A largely helical protein surface, with hydrophobic side chains scattered among amides and histidines, poses a double problem. A binder has to cover the apolar patches while offering a partner to each polar group it takes out of water. Here that surface belongs to a DNA-binding MarR family transcriptional regulator from Microbacterium, and the binder is a nanobody. All the structures and effects on binding described here are computed rather than measured, and they may be mistaken.

The target sequence is: MISTPPTAILDQVLALVTLFSSDMERSDRELGLSPSRTHLLWLLQLNGPQTQRQLAESMTVSPRNITGLVDALVETGFVTREPHPDDRRAVLVTLTTHGHDTMTRMQADHEQLADDLLRDLSPDRRERFSADVATVTATLAQLIAQHEASQ

The starting nanobody is: DVQLVESGGGLVQPGGSLRLSCAASGFTIVAYTMGWFRQAPGKEREFIGAIMAGFGWLYYAVSEKGRFTISRDNSKNTLYLQMNSLRPEDTAVYYCAALSKLGKLSRPENYDYWGQGTLVTVSS

Backbone model:
Amino acid sequence: MISTPPTAILDQVLALVTLFSSDMERSDRELGLSPSRTHLLWLLQLNGPQTQRQLAESMTVSPRNITGLVDALVETGFVTREPHPDDRRAVLVTLTTHGHDTMTRMQADHEQLADDLLRDLSPDRRERFSADVATVTATLAQLIAQHEASQ
Amino acid sequence: DVQLVESGGGLVQPGGSLRLSCAASGFTIVAYTMGWFRQAPGKEREFIGAIMAGFGWLYYAVSEKGRFTISRDNSKNTLYLQMNSLRPEDTAVYYCAALSKLGKLSRPENYDYWGQGTLVTVSS
Repeated sequence: MISTPPTAILDQVLALVTLFSSDMERSDRELGLSPSRTHLLWLLQLNGPQTQRQLAESMTVSPRNITGLVDALVETGFVTREPHPDDRRAVLVTLTTHGHDTMTRMQADHEQLADDLLRDLSPDRRERFSADVATVTATLAQLIAQHEASQ
Repeated sequence: DVQLVESGGGLVQPGGSLRLSCAASGFTIVAYTMGWFRQAPGKEREFIGAIMAGFGWLYYAVSEKGRFTISRDNSKNTLYLQMNSLRPEDTAVYYCAALSKLGKLSRPENYDYWGQGTLVTVSS
């Protein structure tokens, strides 16, 4: 049995992160989006129409920043501002038909990628992989929390 | 064994605050999208909000008016719901849930694991 050094395993994880990042960057570029704009569109796709205040809170960004993101998405045809049904002073940021179709395709592509990535793993191996990823993720989260607490 | 246990419910005055906890065992909450729901007597379960696996992107129901904040403490494997400026209409049983498959976050049927709930009563 070959024993893989811990640093080699970490490098493999970092390579995986790099591949995902590159693919997301390619997808954003093809659609005329950015990481922040794509994040905002996912919020609308998964959670429905929201006010700019709600989006800013969810994304942890300033009111000026969220206004700029929404303005760009309106200009490029992904969202529109619509009257809030319950508050006449508020507007809801809402996906256009183009925005909805784009995000529906992204959601379908996400599901397909998950199936494709795991296709060569048996059900038992998928379960073990999931458990190991969860363990490593939890350990990293604990290490980050410990570091922050020591500041 | 996957288990979610809500706590922190109780009787609180209108305008008061309450923090609900959801202790998870059998899995690591940072690796799963976690949601909060509530159910008032005679009503369907209502989505409050969710925190996404990994990066922790936050999603709140459109009807939520900035009074509720979702967070998690990864070192305690615990999800929180901070509720401020409570009103009598917030009286409900509050549930935490874990989502294993990406889909609409507001739909209870997309969540595989549920706690038993904790009762919050806001008396006028």

Residues are numbered sequentially along each chain, not by an antibody scheme. Each trial mutates the best design so far, called the reference, and is compared with it. The first reference is the starting nanobody, which cannot be placed on the target with any confidence.

Trial 1 puts two aspartates into the binder, Y59D in CDR2 and G103D in CDR3. Neither original residue has contacts that can be trusted. The variant underperforms the reference in silico. Its placement is also uncertain, so there is no structural account of the loss, and both mutations are dropped.

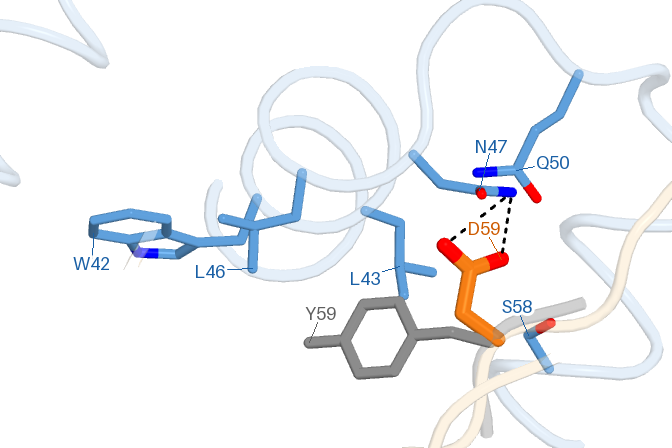
Y59D with target W42, L43, L46, N47, Q50 and S58, showing the old side chain in gray, the new one in orange and the target residues in blue. Each close-up shows one of several predicted models, with close polar atoms joined by dashes; a bond that most other predictions lack is treated as absent in the text.

Trial 2 combines A31K in CDR1 with Y59G, again at positions with no assignable partners. In silico, this pair underperforms the starting design. One mutation adds a long cationic side chain and the other removes an aromatic ring, but no dependable binding mode emerges to show which matters.

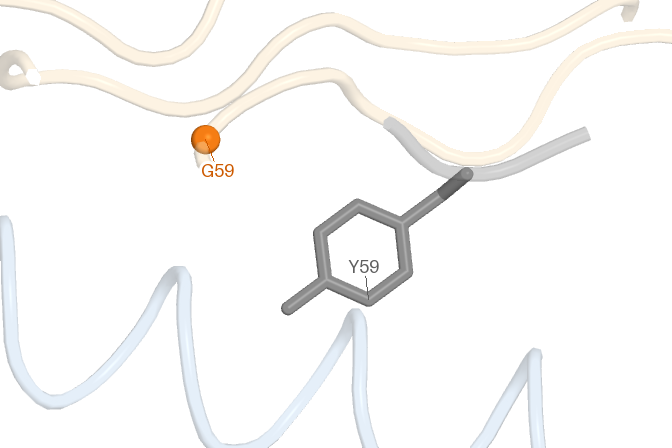
Y59G, with the old binder laid onto the new pose and no target residue near enough to draw.

Trial 3 makes K104P in CDR3, replacing a lysine whose contacts are unknown. The proline variant underperforms in silico, and its position on the target stays unresolved. Proline restricts the backbone and removes both an amide hydrogen and the lysine's charge, any of which could be the cost.

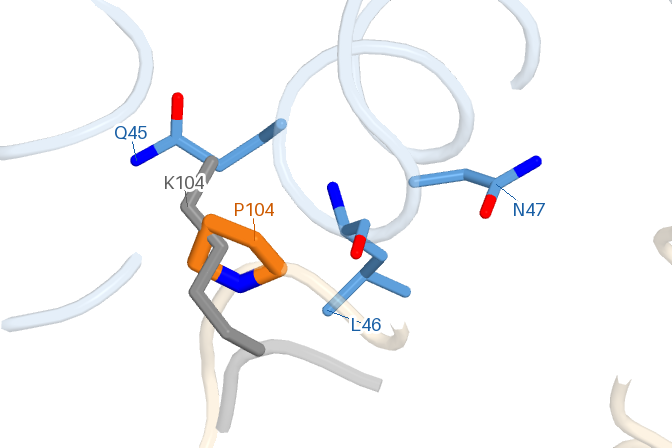
K104P beside target Q45, L46 and N47.

Trial 4 changes the next binder residue with L105I, and this leucine has no established partner either. The result underperforms the reference in silico. Isoleucine moves the side chain's branch closer to the backbone, which the loop may dislike, but without a reliable complex that is conjecture.

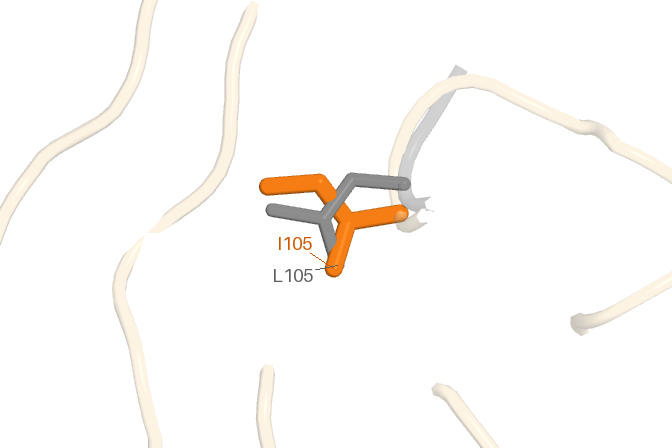
L105I, with the old binder superposed on the new pose and no target residue within drawing range.

Trial 5 places larger hydrophobic residues in CDR1 through T28M and A31I, where the original contacts are likewise undefined. Together they underperform in silico. The extra apolar surface does not settle the nanobody into a credible orientation, and the starting design remains the reference.

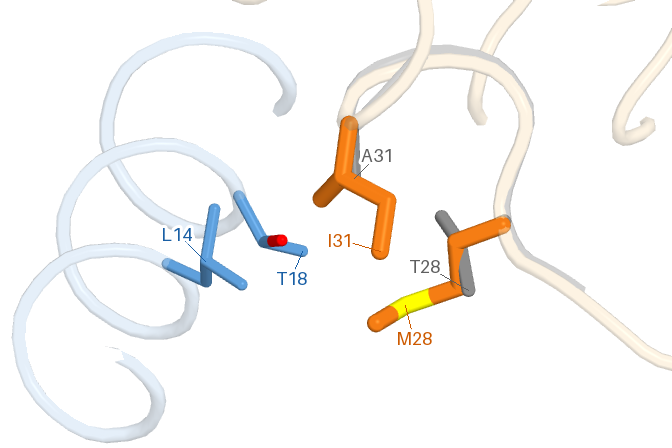
T28M and A31I with target L14 and T18, the old binder laid onto the new pose.

Trial 6 makes Y59S on its own, replacing the CDR2 tyrosine, still without known partners, by a much shorter hydroxyl side chain. This variant outperforms the starting design in silico and becomes the reference. The complex can now be interpreted, with binder S59 resting against target N47 and hydrogen bonding to it. A hydroxyl can donate to or accept from an asparagine amide, and serine probably holds it at a distance that lets the neighboring backbone approach the target.

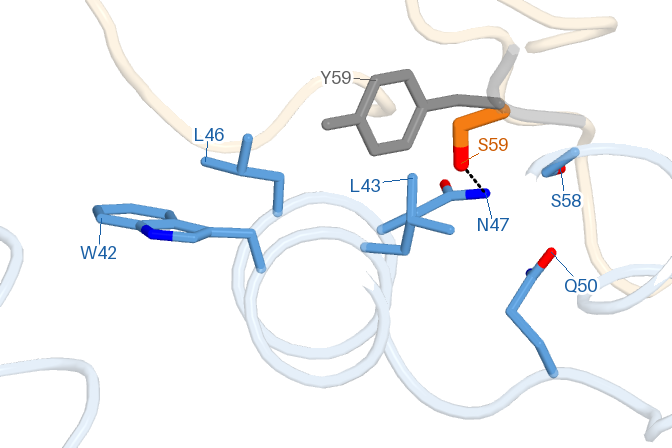
Y59S among target W42, L43, L46, N47, Q50 and S58.

Trial 7 pairs G103E with K104H in CDR3. In the reference, the glycine only grazes target L46, and the lysine hydrogen bonds to the backbone of target Q45. The double mutant outperforms in silico, so both mutations are carried forward. Binder E103 still makes only glancing contact with that leucine, while H104 gives up the hydrogen bond and lies against target L46 and N47. A compact polar ring may cover this mixed patch better than a flexible lysine. The loop also becomes more negative, however, and neither mutation can be credited alone.

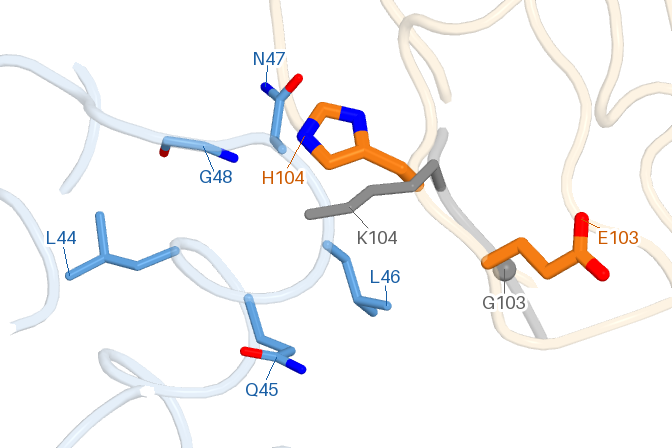
K104H and G103E alongside the target stretch from L44 to G48.

Trial 8 makes W57H and S59T in CDR2. The tryptophan lies against target H39 and W42 and hydrogen bonds to the former, while the serine bonds to target N47. In silico, the variant underperforms by a wide margin, and it no longer has a trustworthy placement. Histidine may be too small to stand in for the indole, or threonine's extra methyl may crowd the asparagine. The trial does not separate the two.

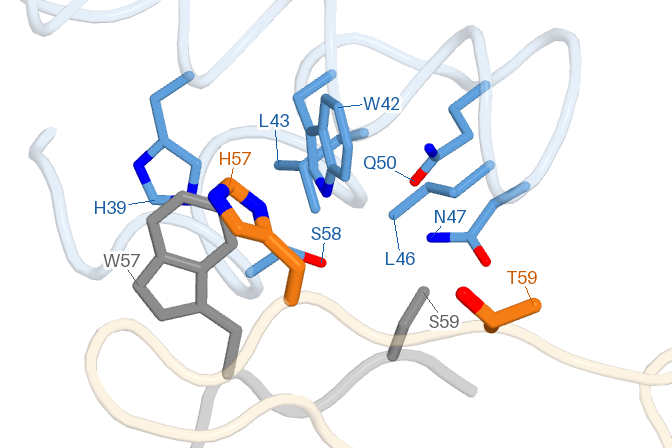
W57H and S59T with target residues including H39, W42, L43 and N47.

Trial 9 introduces L102Y and S106T in CDR3. Binder L102 nestles against target W42, L46 and H110, with a backbone hydrogen bond to target Q107, whereas S106 just brushes target N47. The variant performs about level with the reference in silico and is not adopted. The tyrosine keeps the hydrogen bond and the contacts with target W42 and H110, trading packing against L46 for Q107, and the threonine stays peripheral. There appears to be room at binder position 102 for another large, mostly apolar side chain.

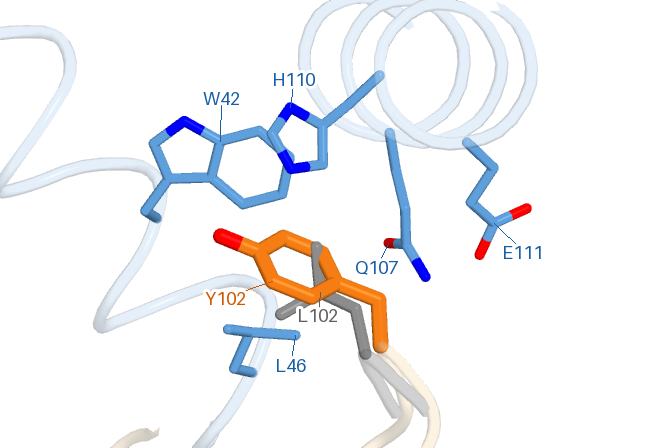
L102Y surrounded by target W42, L46, Q107, H110 and E111.

Trial 10 combines V30I in CDR1 with A53G in CDR2. The valine scarcely reaches target A134, and the alanine has no persistent contact with the target. This combination outperforms the reference in silico and replaces it. Binder I30 now sits against target T137, and contacts appear elsewhere, between binder F55 and target M24 and between binder S75 and target Q142. The longer isoleucine may reach the helix more easily, and glycine may let CDR2 adjust, but the gain belongs to the pair.

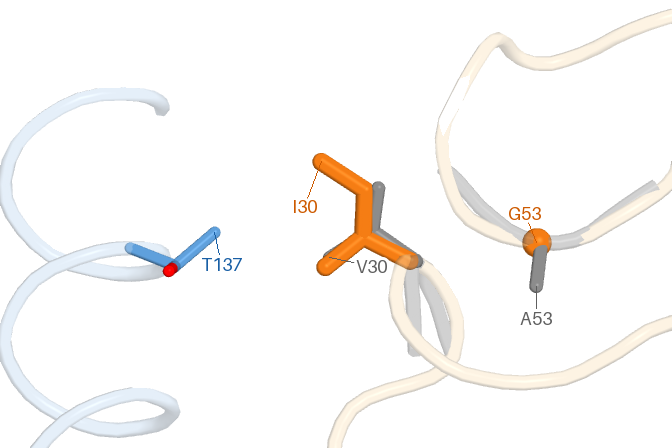
V30I and A53G with target T137, the old binder overlaid on the new pose.

Trial 11 makes L58T and H104R. Binder L58 has a backbone hydrogen bond to target S58, and binder H104 covers target L46 and N47. The mutant underperforms in silico. Threonine preserves the backbone bond, but arginine keeps only the asparagine contact. Although binder I30 picks up target A134, the contacts made by binder F55 and S75 disappear. Uncovering the target leucine is a plausible cost, though an effect of threonine on CDR2 cannot be excluded.

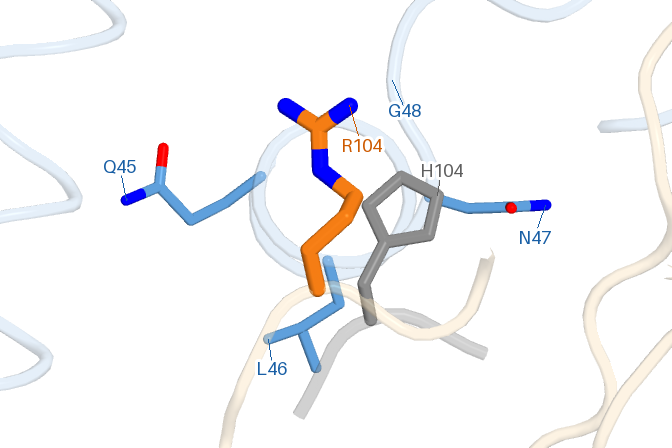
H104R next to target Q45, L46, N47 and G48.

Trial 12 installs two arginines, T28R and E103R. The threonine rests on target A134, while the glutamate only skims target L46. In silico, the more cationic design underperforms the reference. Binder R28 finds no lasting partner, and R103 makes only marginal contact with target L46 and Q107. Binder L105 gains target N47, but L102 loses target H110, and the binder's F55 and S75 contacts go too. A small alanine patch probably suits threonine better than arginine, although the charge reversal at 103 may contribute.

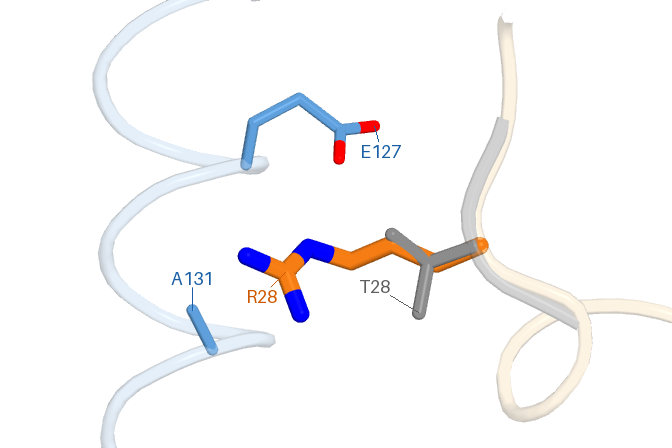
T28R with target E127 and A131, the old binder laid onto the new pose.

Trial 13 couples W57H with E103L. In the current reference, the tryptophan lies against target H39 and W42, and the glutamate is at the fringe of target L46. The variant underperforms severely in silico, and its binding mode becomes uncertain. Histidine at binder position 57 has now accompanied a large loss with two different companion mutations. That points to the missing indole, although the substitution has not been made alone.

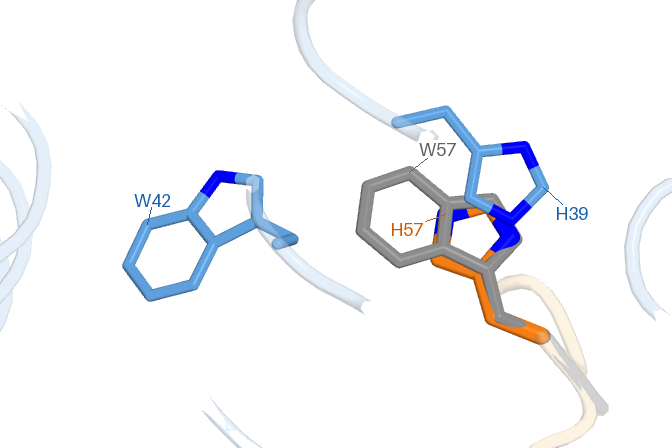
W57H facing target H39 and W42.

Trial 14 makes S59Y and H104R, replacing the serine that hydrogen bonds to target N47 and the histidine that spans target L46 and N47. These mutations underperform in silico. The tyrosine touches target L43, L46 and N47 but lacks the serine's hydrogen bond, and neighboring binder Y60 loses its backbone bond to target Q50. Arginine again contacts only the asparagine. The bulky ring may hold the binder backbone away from the target, but the arginine could also account for the loss.

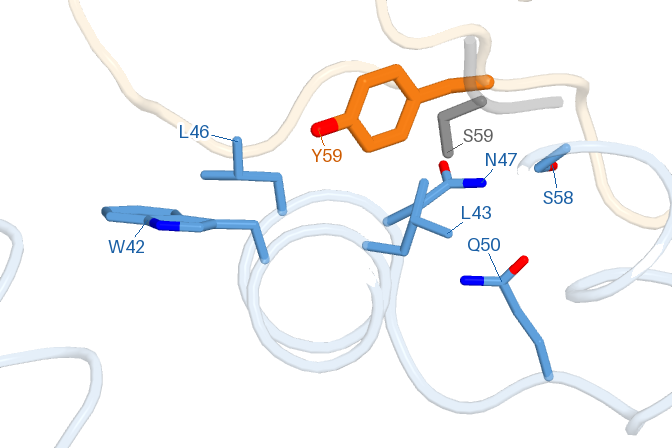
S59Y among target W42, L43, L46, N47, Q50 and S58.

Trial 15 is the single mutation L102S, at the leucine that contacts target W42, L46 and H110. In silico, it underperforms the reference heavily. Serine retains the backbone hydrogen bond to target Q107 and lies against that residue, but reaches none of the leucine's packing partners. Since the hydrogen bond survives, the predicted loss most likely reflects the apolar surface that is no longer buried.

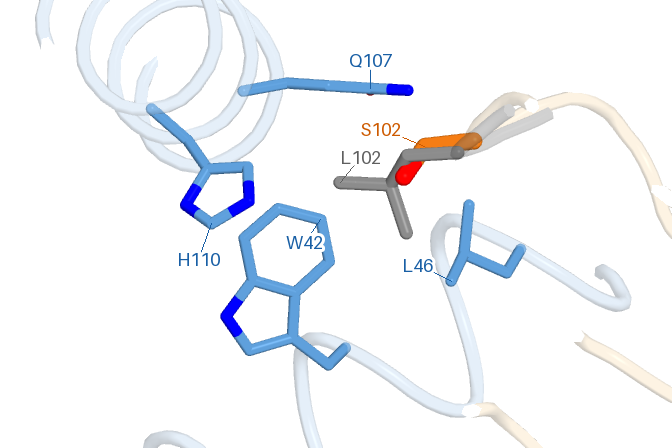
L102S with target W42, L46, Q107 and H110.

Trial 16 combines W57Q and L102R. Both original residues lean on target W42, with the tryptophan also meeting target H39 and the leucine meeting target L46 and H110. The pair underperforms in silico by a large margin. Glutamine keeps only the H39 contact. Arginine holds target W42, H110 and the backbone bond to Q107 but loses L46, and the contacts from binder F55 and S75 vanish. Putting polar side chains at both positions probably leaves this hydrophobic patch poorly covered.

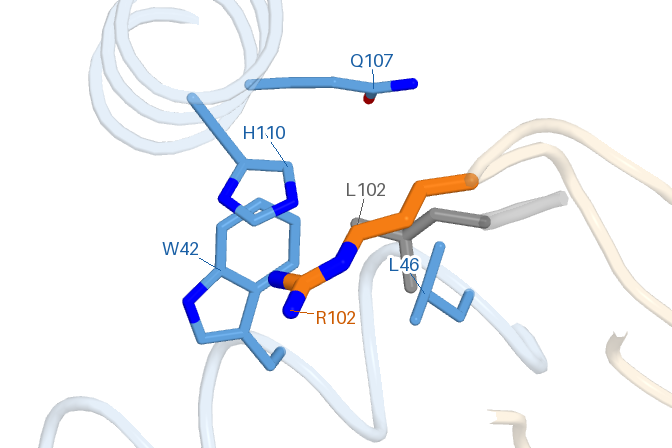
L102R in the double mutant, with target W42, L46, Q107 and H110.

Trial 17 makes S59D alone, exchanging the hydroxyl that bonds to target N47 for a carboxylate. The aspartate variant greatly underperforms in silico and can no longer be placed reliably. With no new contacts to inspect, the reason has to be inferred. Aspartate is fairly small, but it cannot donate a side-chain hydrogen bond and is costly to strip of water, so it seems a poor fit against a neutral amide.

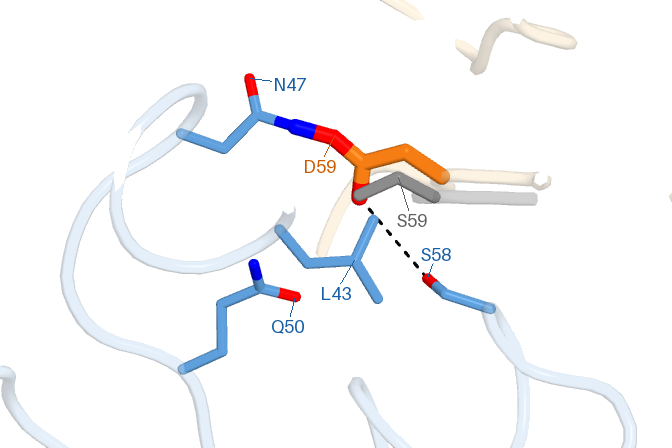
S59D near target L43, N47, Q50 and S58.

Trial 18 makes L102R by itself, again replacing the leucine seated against target W42, L46 and H110. It underperforms the reference in silico, though less severely than L102S or the pairing with W57Q. Arginine keeps target W42, H110 and the backbone bond to Q107 while losing L46, and binder L105 gains a contact with target N47. Its long aliphatic stem probably replaces part of the leucine's packing, as serine cannot. The comparison with trial 16 also indicates that W57Q carries a cost of its own.

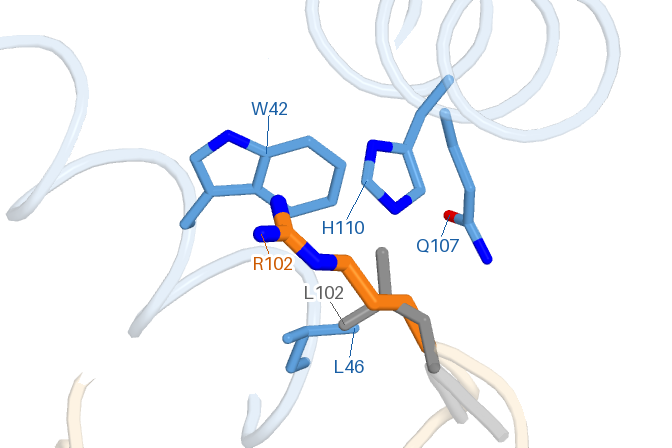
L102R as a single mutation, with target W42, L46, Q107 and H110.

The best design in the series is the reference established in trial 10, carrying V30I, A53G, Y59S, G103E and K104H. It far outperforms the starting nanobody in silico, and its interface is predicted with moderate confidence.

Its sequence is: DVQLVESGGGLVQPGGSLRLSCAASGFTIIAYTMGWFRQAPGKEREFIGAIMGGFGWLSYAVSEKGRFTISRDNSKNTLYLQMNSLRPEDTAVYYCAALSKLEHLSRPENYDYWGQGTLVTVSS

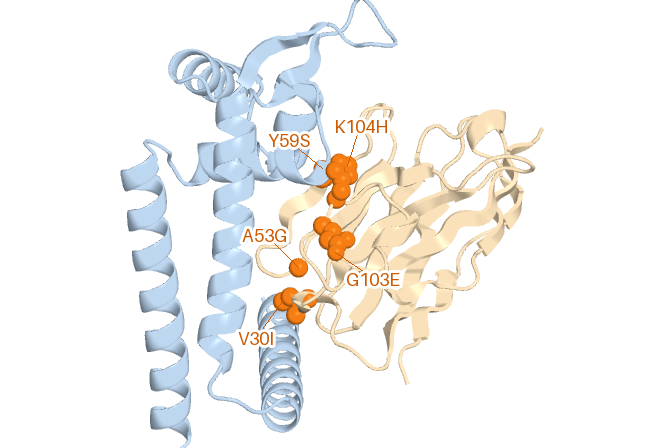
The whole final complex, with the target in pale blue, the binder in pale orange and the side chains that differ from the start as orange spheres.

The predictions favor a binder that covers target W42 and L46 with substantial apolar side chains and gives the adjacent N47 a small, neutral hydrogen-bonding partner. That means tryptophan at binder position 57, against target H39 and W42, and leucine at 102, where tyrosine also appears tolerated. At binder position 59 they favor serine. Histidine at 104, adopted together with glutamate at 103, lies across target L46 and N47, and binder L105 meets the same leucine through both packing and a backbone-to-backbone hydrogen bond.

Around this core, the modelled interface uses backbone hydrogen bonds from binder L58 to target S58, from framework Y60 to target N47 and Q50, and from framework A61, V62 and E64 to target Q54. These probably depend more on a close approach than on side-chain identity. At the edges, binder T28, I30, F55 and S75 rest on target A134, T137, M24 and Q142 respectively, an arrangement seen once isoleucine at 30 and glycine at 53 are both present.

The predictions disfavor aspartate or tyrosine at binder position 59, serine or arginine at 102, and smaller polar replacements for the tryptophan at 57. Arginines at 28, 103 and 104 also look unpromising, though that evidence comes only from paired mutations.